The surface that this nanobody covered on the molybdopterin synthase sulfur carrier subunit of a Planctomycetota bacterium was built around a patch of hydrophobic side chains on the target's strands. Bordering the patch were an acidic loop, the edge of a helix and the C-terminal tail.

The target sequence was: MTQDKTLKIRVLFFALAHELAGENSIEIEMAAAATAADAEEELKRRYDWLGTTLSSYRIAVDEEFAGGDTPLRDGSEVAIIPPVSGG

The starting nanobody sequence was: QVQLVESGGGLVQPRGSLRLSCAASGFISNILFISWYRQAPGKEREMVSTIFRKRESPNYSDSVKGRFTISRDNAKNTVYLHMNSLKPEDTAVYYCNAILFGESPWGQGTQVTVSS

Predicted complex (target, then binder):
């Protein structure tokens, strides 16, 4: 693989993140060696509410809760999961 | 819209076992995961266990690891919480919750009482 290859990932917004984003999902391009933390940083650039209005959330990659070092692959699904309200 | 209905709660002796069920109906294909929570009297609701819809990736709180197992039966659209080695501290109302794009519905809850 060459250094200029990119990944296409799909970001999914759940619960309050869905309300703030106004859509179910977006597709973004990432560098070939991107991690979950890199995707989170890119999303914070695109959405000023991420990390501010919505200050508490978890990230899942391909239906597994993920830490920031989790590597991404082409076609990865990255979910933004705020805490549930109420209860 | 997704509806969740819990069942299987009851009175059990210490070290006993119960199986809770969370039956899901409606637009269930949009569910990312289902979680069990519990709430004891005077305490905040706390997460017990989570299972993703497509990939079996269970997660457990420290207080239940090794004693509880979460599983699912996709043919019945039902998630189970298998509770073993029950303690009086496990006494609570148990709720299931689903995470979807636009909503996070709760079931009505099912009471589990472990006699002291």
């Amino acid at each position: 693989m060459t250094q200029d290859k990119t990944l296409k990932i799909r970001v999914l917004f759940f619960a309050l993140a869905h309300e703030l984003a106004g859509e179910n999902s977006i597709e973004i391009e990432m560098a070939a060696a991107a991690t979950a933390a890199d995707a989170e940083e890119e999303l914070k650039r695109r959405y000023d509410w991420l990390g501010t209005t919505l200050s508490s959330y978890r990230i899942a990659v391909d239906e597994e809760f993920a830490g920031g070092d989790t590597p991404l692959r082409d076609g990865s699904e990255v979910a933004i999961i705020p805490p549930v309200s109420g209860g | 819209q997704v509806q969740l209905v819990e069942s299987g709660g009851g009175l059990v002796q210490p070290r006993g076992s119960l199986r809770l069920s969370c039956a899901a109906s409606g637009f269930i294909s949009n569910i990312l995961f289902i979680s069990w929570y519990r709430q004891a009297p005077g305490k905040e609701r706390e997460m017990v266990s989570t299972i993703f819809r497509k990939r079996e990736s269970p997660n457990y709180s420290d207080s239940v690891k090794g004693r509880f197992t979460i599983s699912r039966d996709n043919a019945k659209n039902t998630v189970y919480l298998h509770m073993n080695s029950l303690k009086p501290e496990d006494t609570a109302v148990y709720y299931c919750n689903a995470i979807l794009f636009g909503e996070s519905p709760w079931g009505q809850g099912t009471q589990v009482t472990v006699s002291s």

All structures and changes in binding described here were predicted by computation, and none was confirmed by measurement. Residues are numbered sequentially along each chain, without an antibody numbering scheme. Each trial changed the binder, starting from the best design so far.

The first trial examined R55K in CDR2, where the arginine lay against target E63 and hydrogen-bonded to it through its own backbone. Predicted binding was essentially unaffected, and the starting design was retained. The lysine kept these contacts and added a salt bridge to target E64. Exposed charges are already well solvated, which may explain why pairing them brought no clear gain.

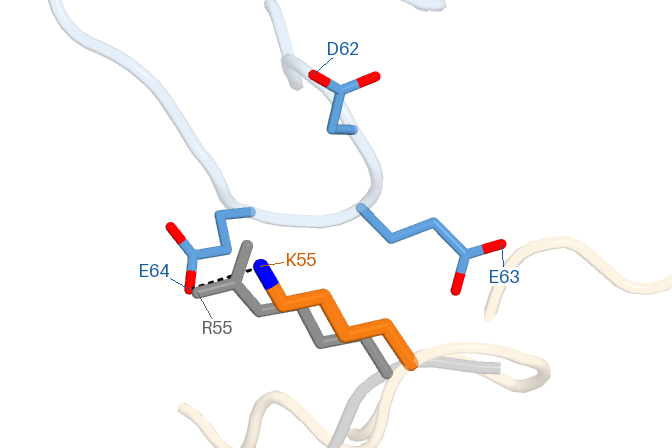
R55K beside target D62, E63 and E64, with the old side chain in gray, the new one in orange and target residues in blue. Here and below, any dashes link polar atoms that lie close in one sampled model; some don't hold up in repeat predictions, and the text doesn't count them.

N59L replaced a CDR2 asparagine that rested on target F65. Introducing it lowered the predicted affinity, so the asparagine stayed. Leucine still touched F65, but binder S57 lost its hydrogen bond to the backbone of target E63. A more hydrophobic neighbor for the ring apparently did not make up for the disturbance nearby.

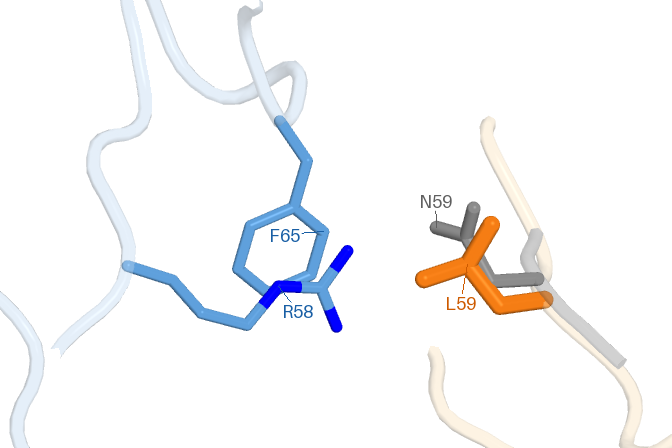
N59L with target R58 and F65.

In CDR3, I99L altered a residue that touched target F14 and V84. In the modelled complex this was an affinity-enhancing change, and it was carried forward. Leucine kept F14 and exchanged V84 for target I81. The two side chains are the same size, so moving the branch point outward probably gave a better fit to the hydrophobic strands.

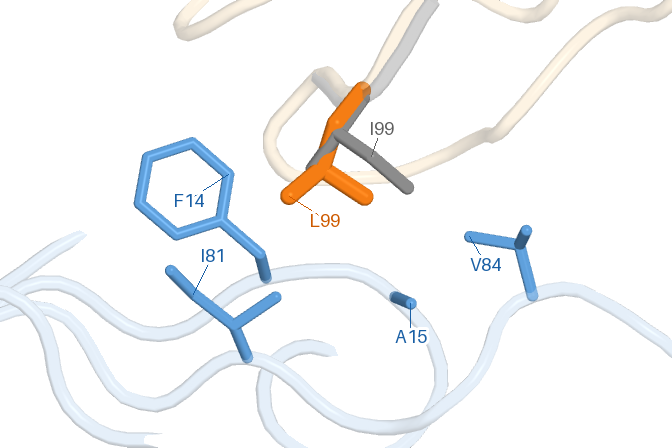
I99L among target F14, A15, I81 and V84.

S57G removed the CDR2 serine that hydrogen-bonded to the backbone of target E63. The result was a decline in predicted binding, and the change was dropped. Glycine made no lasting contact, although binder W106 gained a hydrogen bond to the backbone of target S85. The lost serine bond, perhaps together with a looser loop, was the likely cost.

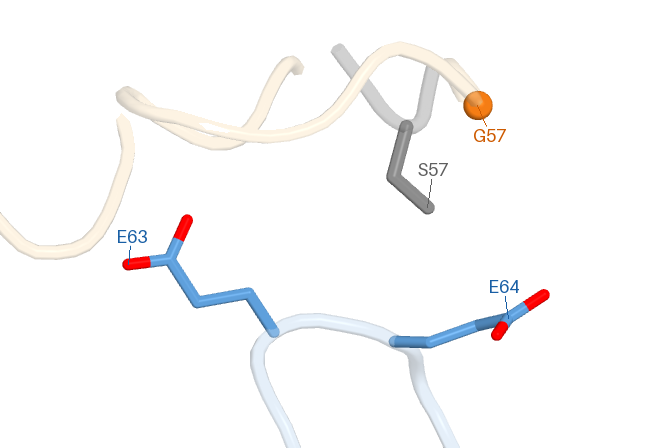
S57G next to target E63 and E64.

Next came F33I in CDR1, where the ring lay against target F65 and I81. Predicted binding held steady against the best design so far, which kept its phenylalanine. Isoleucine only grazed those residues, suggesting that close contact from a ring was not essential here.

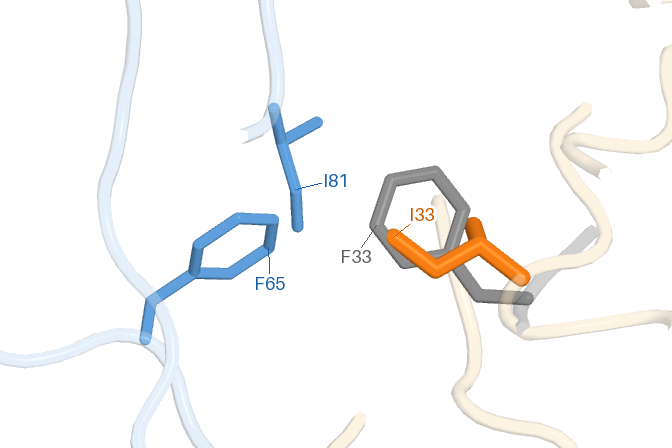
F33I with target F65 and I81.

R55G removed an arginine that, in the current model, hydrogen-bonded to target D62 and E63 and formed a salt bridge with E64. The variant was expected to bind on a par with the best design so far and was not adopted. Glycine had no stable contact, but binder R53 gained a salt bridge to target E63, and binder S57 met target E64. These neighbors may have compensated.

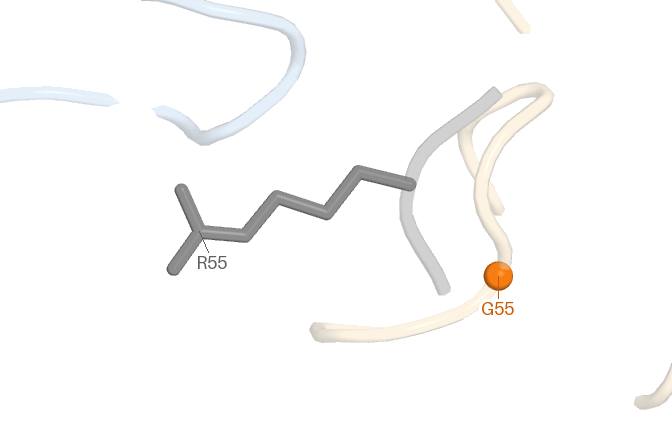
R55G with the old binder laid onto the new pose, and no target residue near enough to be drawn.

The next trial examined F52L, at a CDR2 ring that touched target A60, E63, E64 and F65. Predicted binding was greatly diminished, and phenylalanine was retained. The variant could not be placed reliably on the target, so its contacts were unknown. Plausibly the broad, flat ring seated CDR2 against the acidic loop in a way that leucine could not.

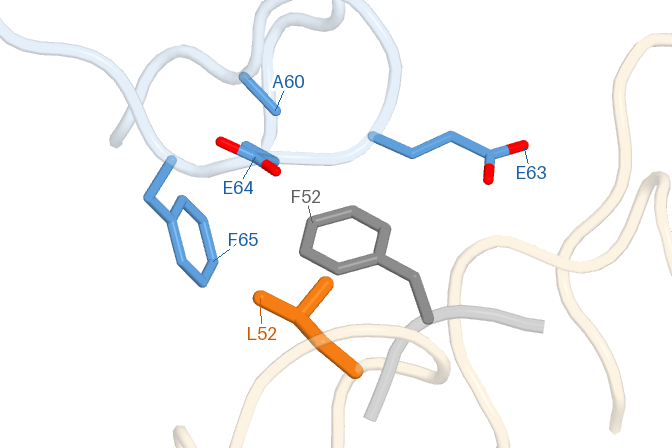
F52L with target A60, E63, E64 and F65.

G102D added a side chain to a CDR3 glycine that only brushed target H18. Introducing it raised the predicted affinity, and it joined I99L in the best design so far. Aspartate touched H18 just as lightly, so the contacts did not explain the gain. A less flexible loop or a weak attraction to the histidine was possible.

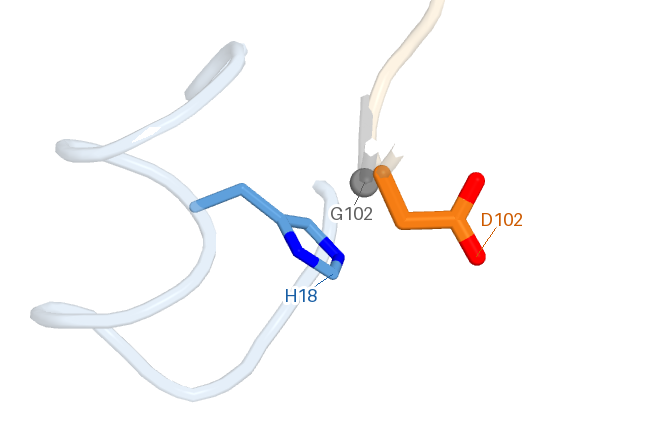
G102D near target H18.

F101V shortened a CDR3 residue that touched target L12, F14, H18 and N24 and shared a backbone hydrogen bond with A15. For the complex, this was computed to be an affinity-reducing change, and it was set aside. Valine kept the bond and the contacts with F14 and H18 but lost L12 and N24, probably because it lacked the reach of the ring.

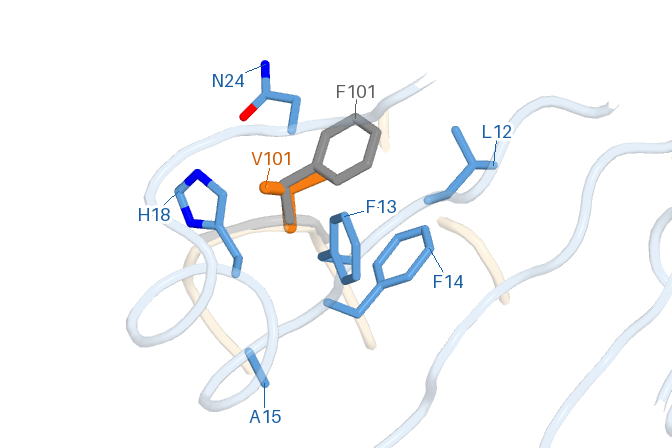
F101V among target L12, F14, A15, H18 and N24.

F101S put a small polar residue in place of the same ring, which spanned target L12, F14, H18 and N24. What followed was a large decline in predicted binding, and phenylalanine again stayed. Serine kept only F14 and the backbone bond to target A15. Since that bond survived with both valine and serine, the deeper loss likely reflected the shrinking nonpolar surface.

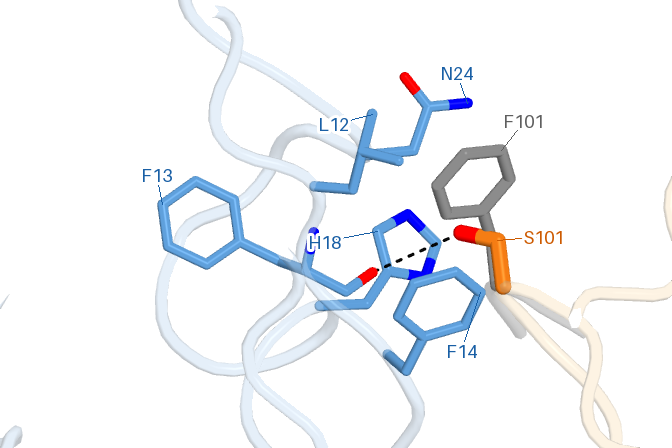
F101S among target L12, F13, F14, H18 and N24.

L100T and E103G were made together in CDR3, where the leucine grazed target F14 and A15 and the glutamate had no consistent partner. Predicted binding improved over the best design so far, and both changes were carried forward. T100 formed a backbone hydrogen bond with target A15, which G103 lightly touched. Binder F101 gave up its packing against target L12 and H18, while its backbone gained a hydrogen bond to H18. The loop seemed to have settled differently, but this trial alone could not credit either change.

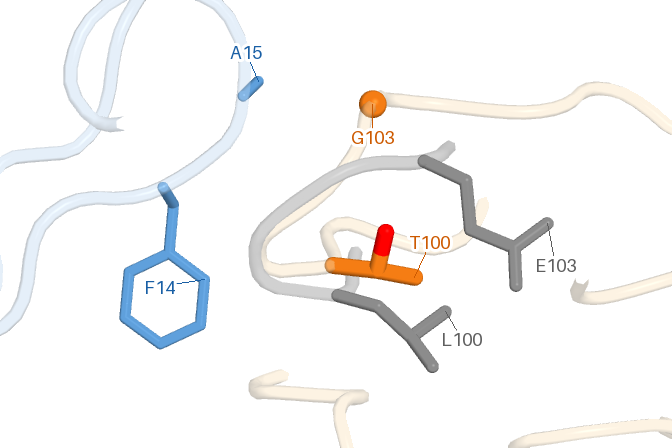
L100T and E103G with target F14 and A15.

Another pair combined L32I in CDR1 with S57F in CDR2. The leucine had touched target F14, E63 and I81, and the serine had bonded to the E63 backbone. Binding was expected to be far weaker than that of the best design so far, and neither change was kept. Isoleucine reached only F14, while phenylalanine lay against target E64 without the hydrogen bond. Either loss, or both, could have been responsible.

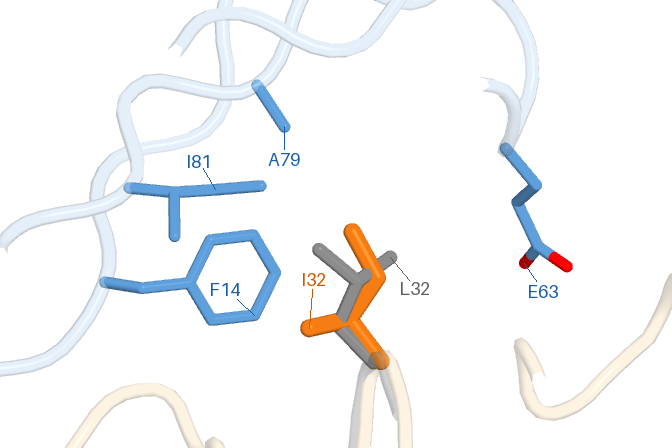
L32I with target F14, E63, A79 and I81.

F33W was then examined, enlarging the binder ring that met target F65 and I81. Predicted binding was sharply diminished, and the change was discarded. Tryptophan touched the same residues, but binder S57 lost its bond to target E63. Given that the smaller isoleucine was tolerated, the position seemed to have a size limit, beyond which it disturbed CDR2.

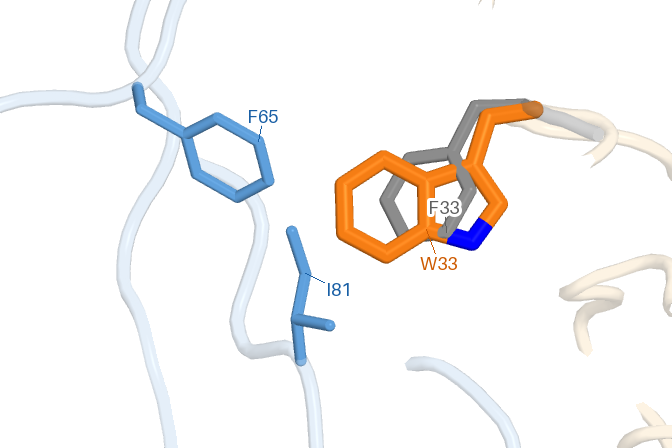
F33W with target F65 and I81.

F52Y and K54H both altered CDR2, where the ring contacted target A60, E63, E64 and F65, and the lysine touched E63 and bonded to it through its backbone. Introducing the pair greatly lowered the predicted affinity, so it was rejected. Histidine added a hydrogen bond to E63, but tyrosine lost A60 and E64. Binder S57 also lost its bond to E63, and binder N59 its contact with F65. The added hydroxyl may have been hard to accommodate, although the two changes were not tested separately.

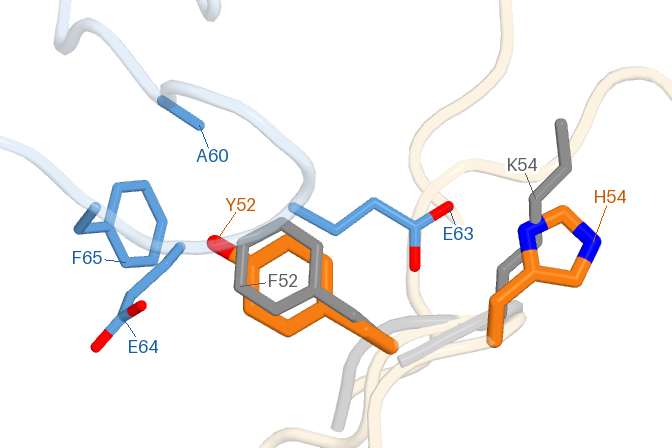
F52Y and K54H with target A60, E63, E64 and F65.

F101Q replaced a binder ring that now rested on target F14 and N24, with its backbone bonded to A15 and H18. In the modelled complex this change reduced affinity, and it was not kept. Glutamine preserved those contacts and added hydrogen bonds to the backbones of target F13 and N24. Such bonds replace bonds to water, and they probably did not repay the loss of aromatic surface.

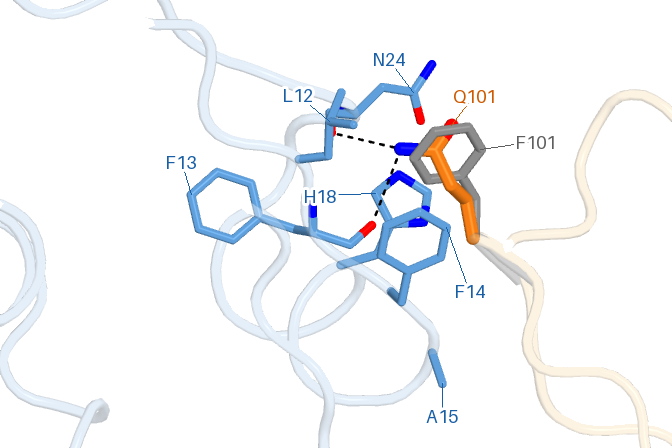
F101Q among target F13, F14, A15, H18 and N24.

F52V and F101T removed two binder rings at once, the first from target A60 and the acidic loop, the second from target F14 and N24. The result was a steep decline in predicted binding, and both rings were retained. No dependable arrangement of the complex emerged. The loss agreed with earlier changes at each position but could not be divided between them.

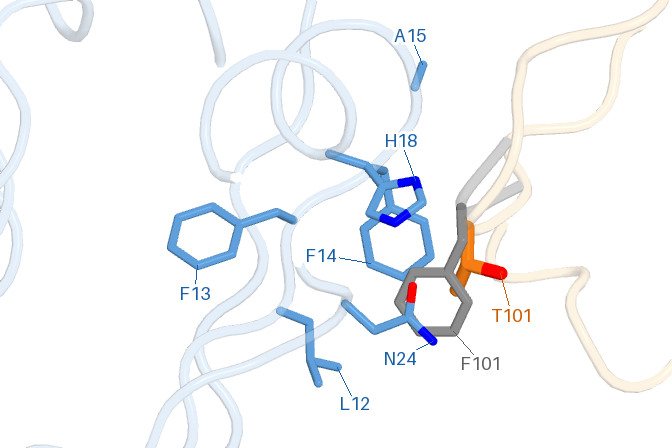
F101T with the variant laid onto the earlier design's pose, near target F14, A15, H18 and N24.

T100L restored the original leucine in place of the threonine whose backbone bonded to target A15, leaving binder G103 in place. Predicted binding deteriorated relative to the best design so far, and threonine stayed. Leucine made the same backbone bond, and binder F101 regained its packing against target L12 and H18. Threonine therefore appeared to contribute in its own right, although the contacts did not show why.

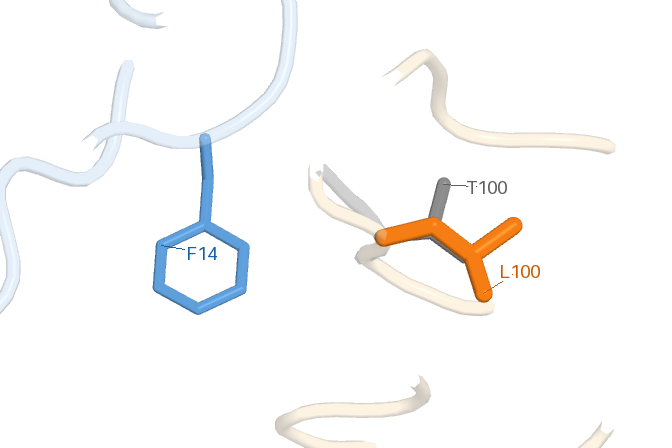
T100L beside target F14.

L99F and F101H changed two CDR3 residues that shared target F14, with the leucine also touching target I81 and the ring target N24. This variant was expected to bind far more weakly than the best design so far and was dropped. F99 extended to target A15, P82 and V84, and H101 added a bond to the backbone of target F13, while binder N59 lost target F65. Crowding at position 99 or a more polar ring at 101 may have outweighed the added contacts.

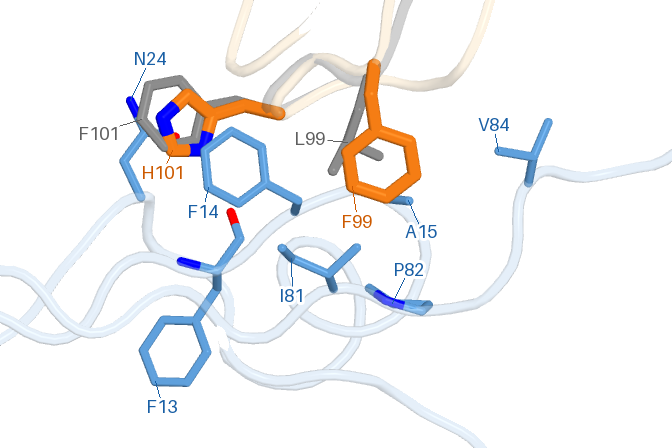
L99F and F101H among target F13, F14, A15, N24, I81, P82 and V84.

F101Y was examined at the same binder ring, which lay on target F14 and N24. Predicted binding was essentially unaffected, so phenylalanine remained. Tyrosine reproduced that packing and the backbone bonds to target A15 and H18, suggesting that the six-membered ring mattered and that there was room for a hydroxyl.

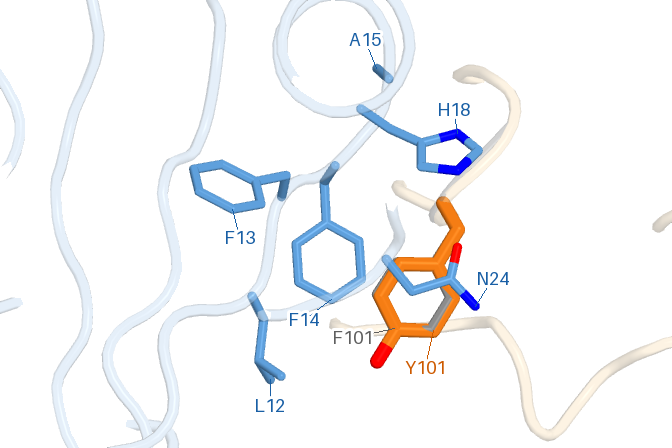
F101Y among target F14, A15, H18 and N24.

The best design overall carried I99L, L100T, G102D and E103G, all in CDR3. It was predicted to bind far better than the starting nanobody, and its interface was modelled with confidence.

Its sequence was: QVQLVESGGGLVQPRGSLRLSCAASGFISNILFISWYRQAPGKEREMVSTIFRKRESPNYSDSVKGRFTISRDNAKNTVYLHMNSLKPEDTAVYYCNALTFDGSPWGQGTQVTVSS

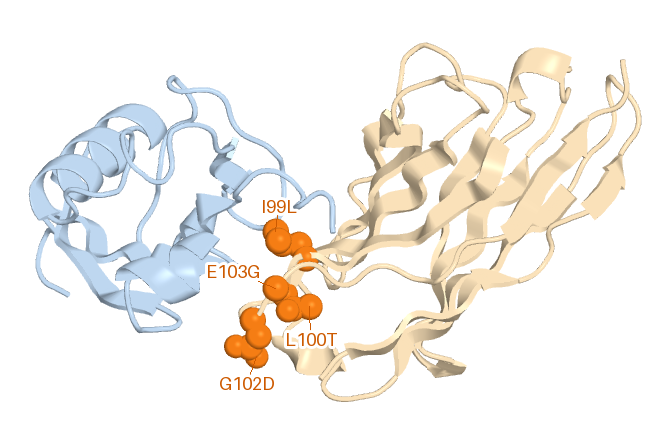
The final complex, with the target in pale blue, the binder in pale orange and the side chains that differ from the start as orange spheres.

The predictions favored a binder with two aromatic anchors: phenylalanine at position 52, against target A60 and the acidic loop, and phenylalanine or tyrosine at 101, against target F14 and N24. Between them, binder L99 and L32 covered target F14 and I81, although L32 was never changed alone. In CDR2, the models preferred serine at 57, bonded to the backbone of target E63, and asparagine at 59, beside target F65. In CDR3 they preferred threonine at 100 and aspartate at 102, in a loop whose backbone bonded to target A15. The separate value of binder G103 remained unknown.

Binder position 55 tolerated lysine or glycine, and position 33 tolerated isoleucine. The predictions argued against tryptophan at 33, an aliphatic residue at 52, a small or nonaromatic residue at 101, and changes that cost binder S57 its hydrogen bond. Extra salt bridges or hydrogen bonds did not by themselves improve predicted binding, and this surface seemed to reward side chains of fitting size and shape.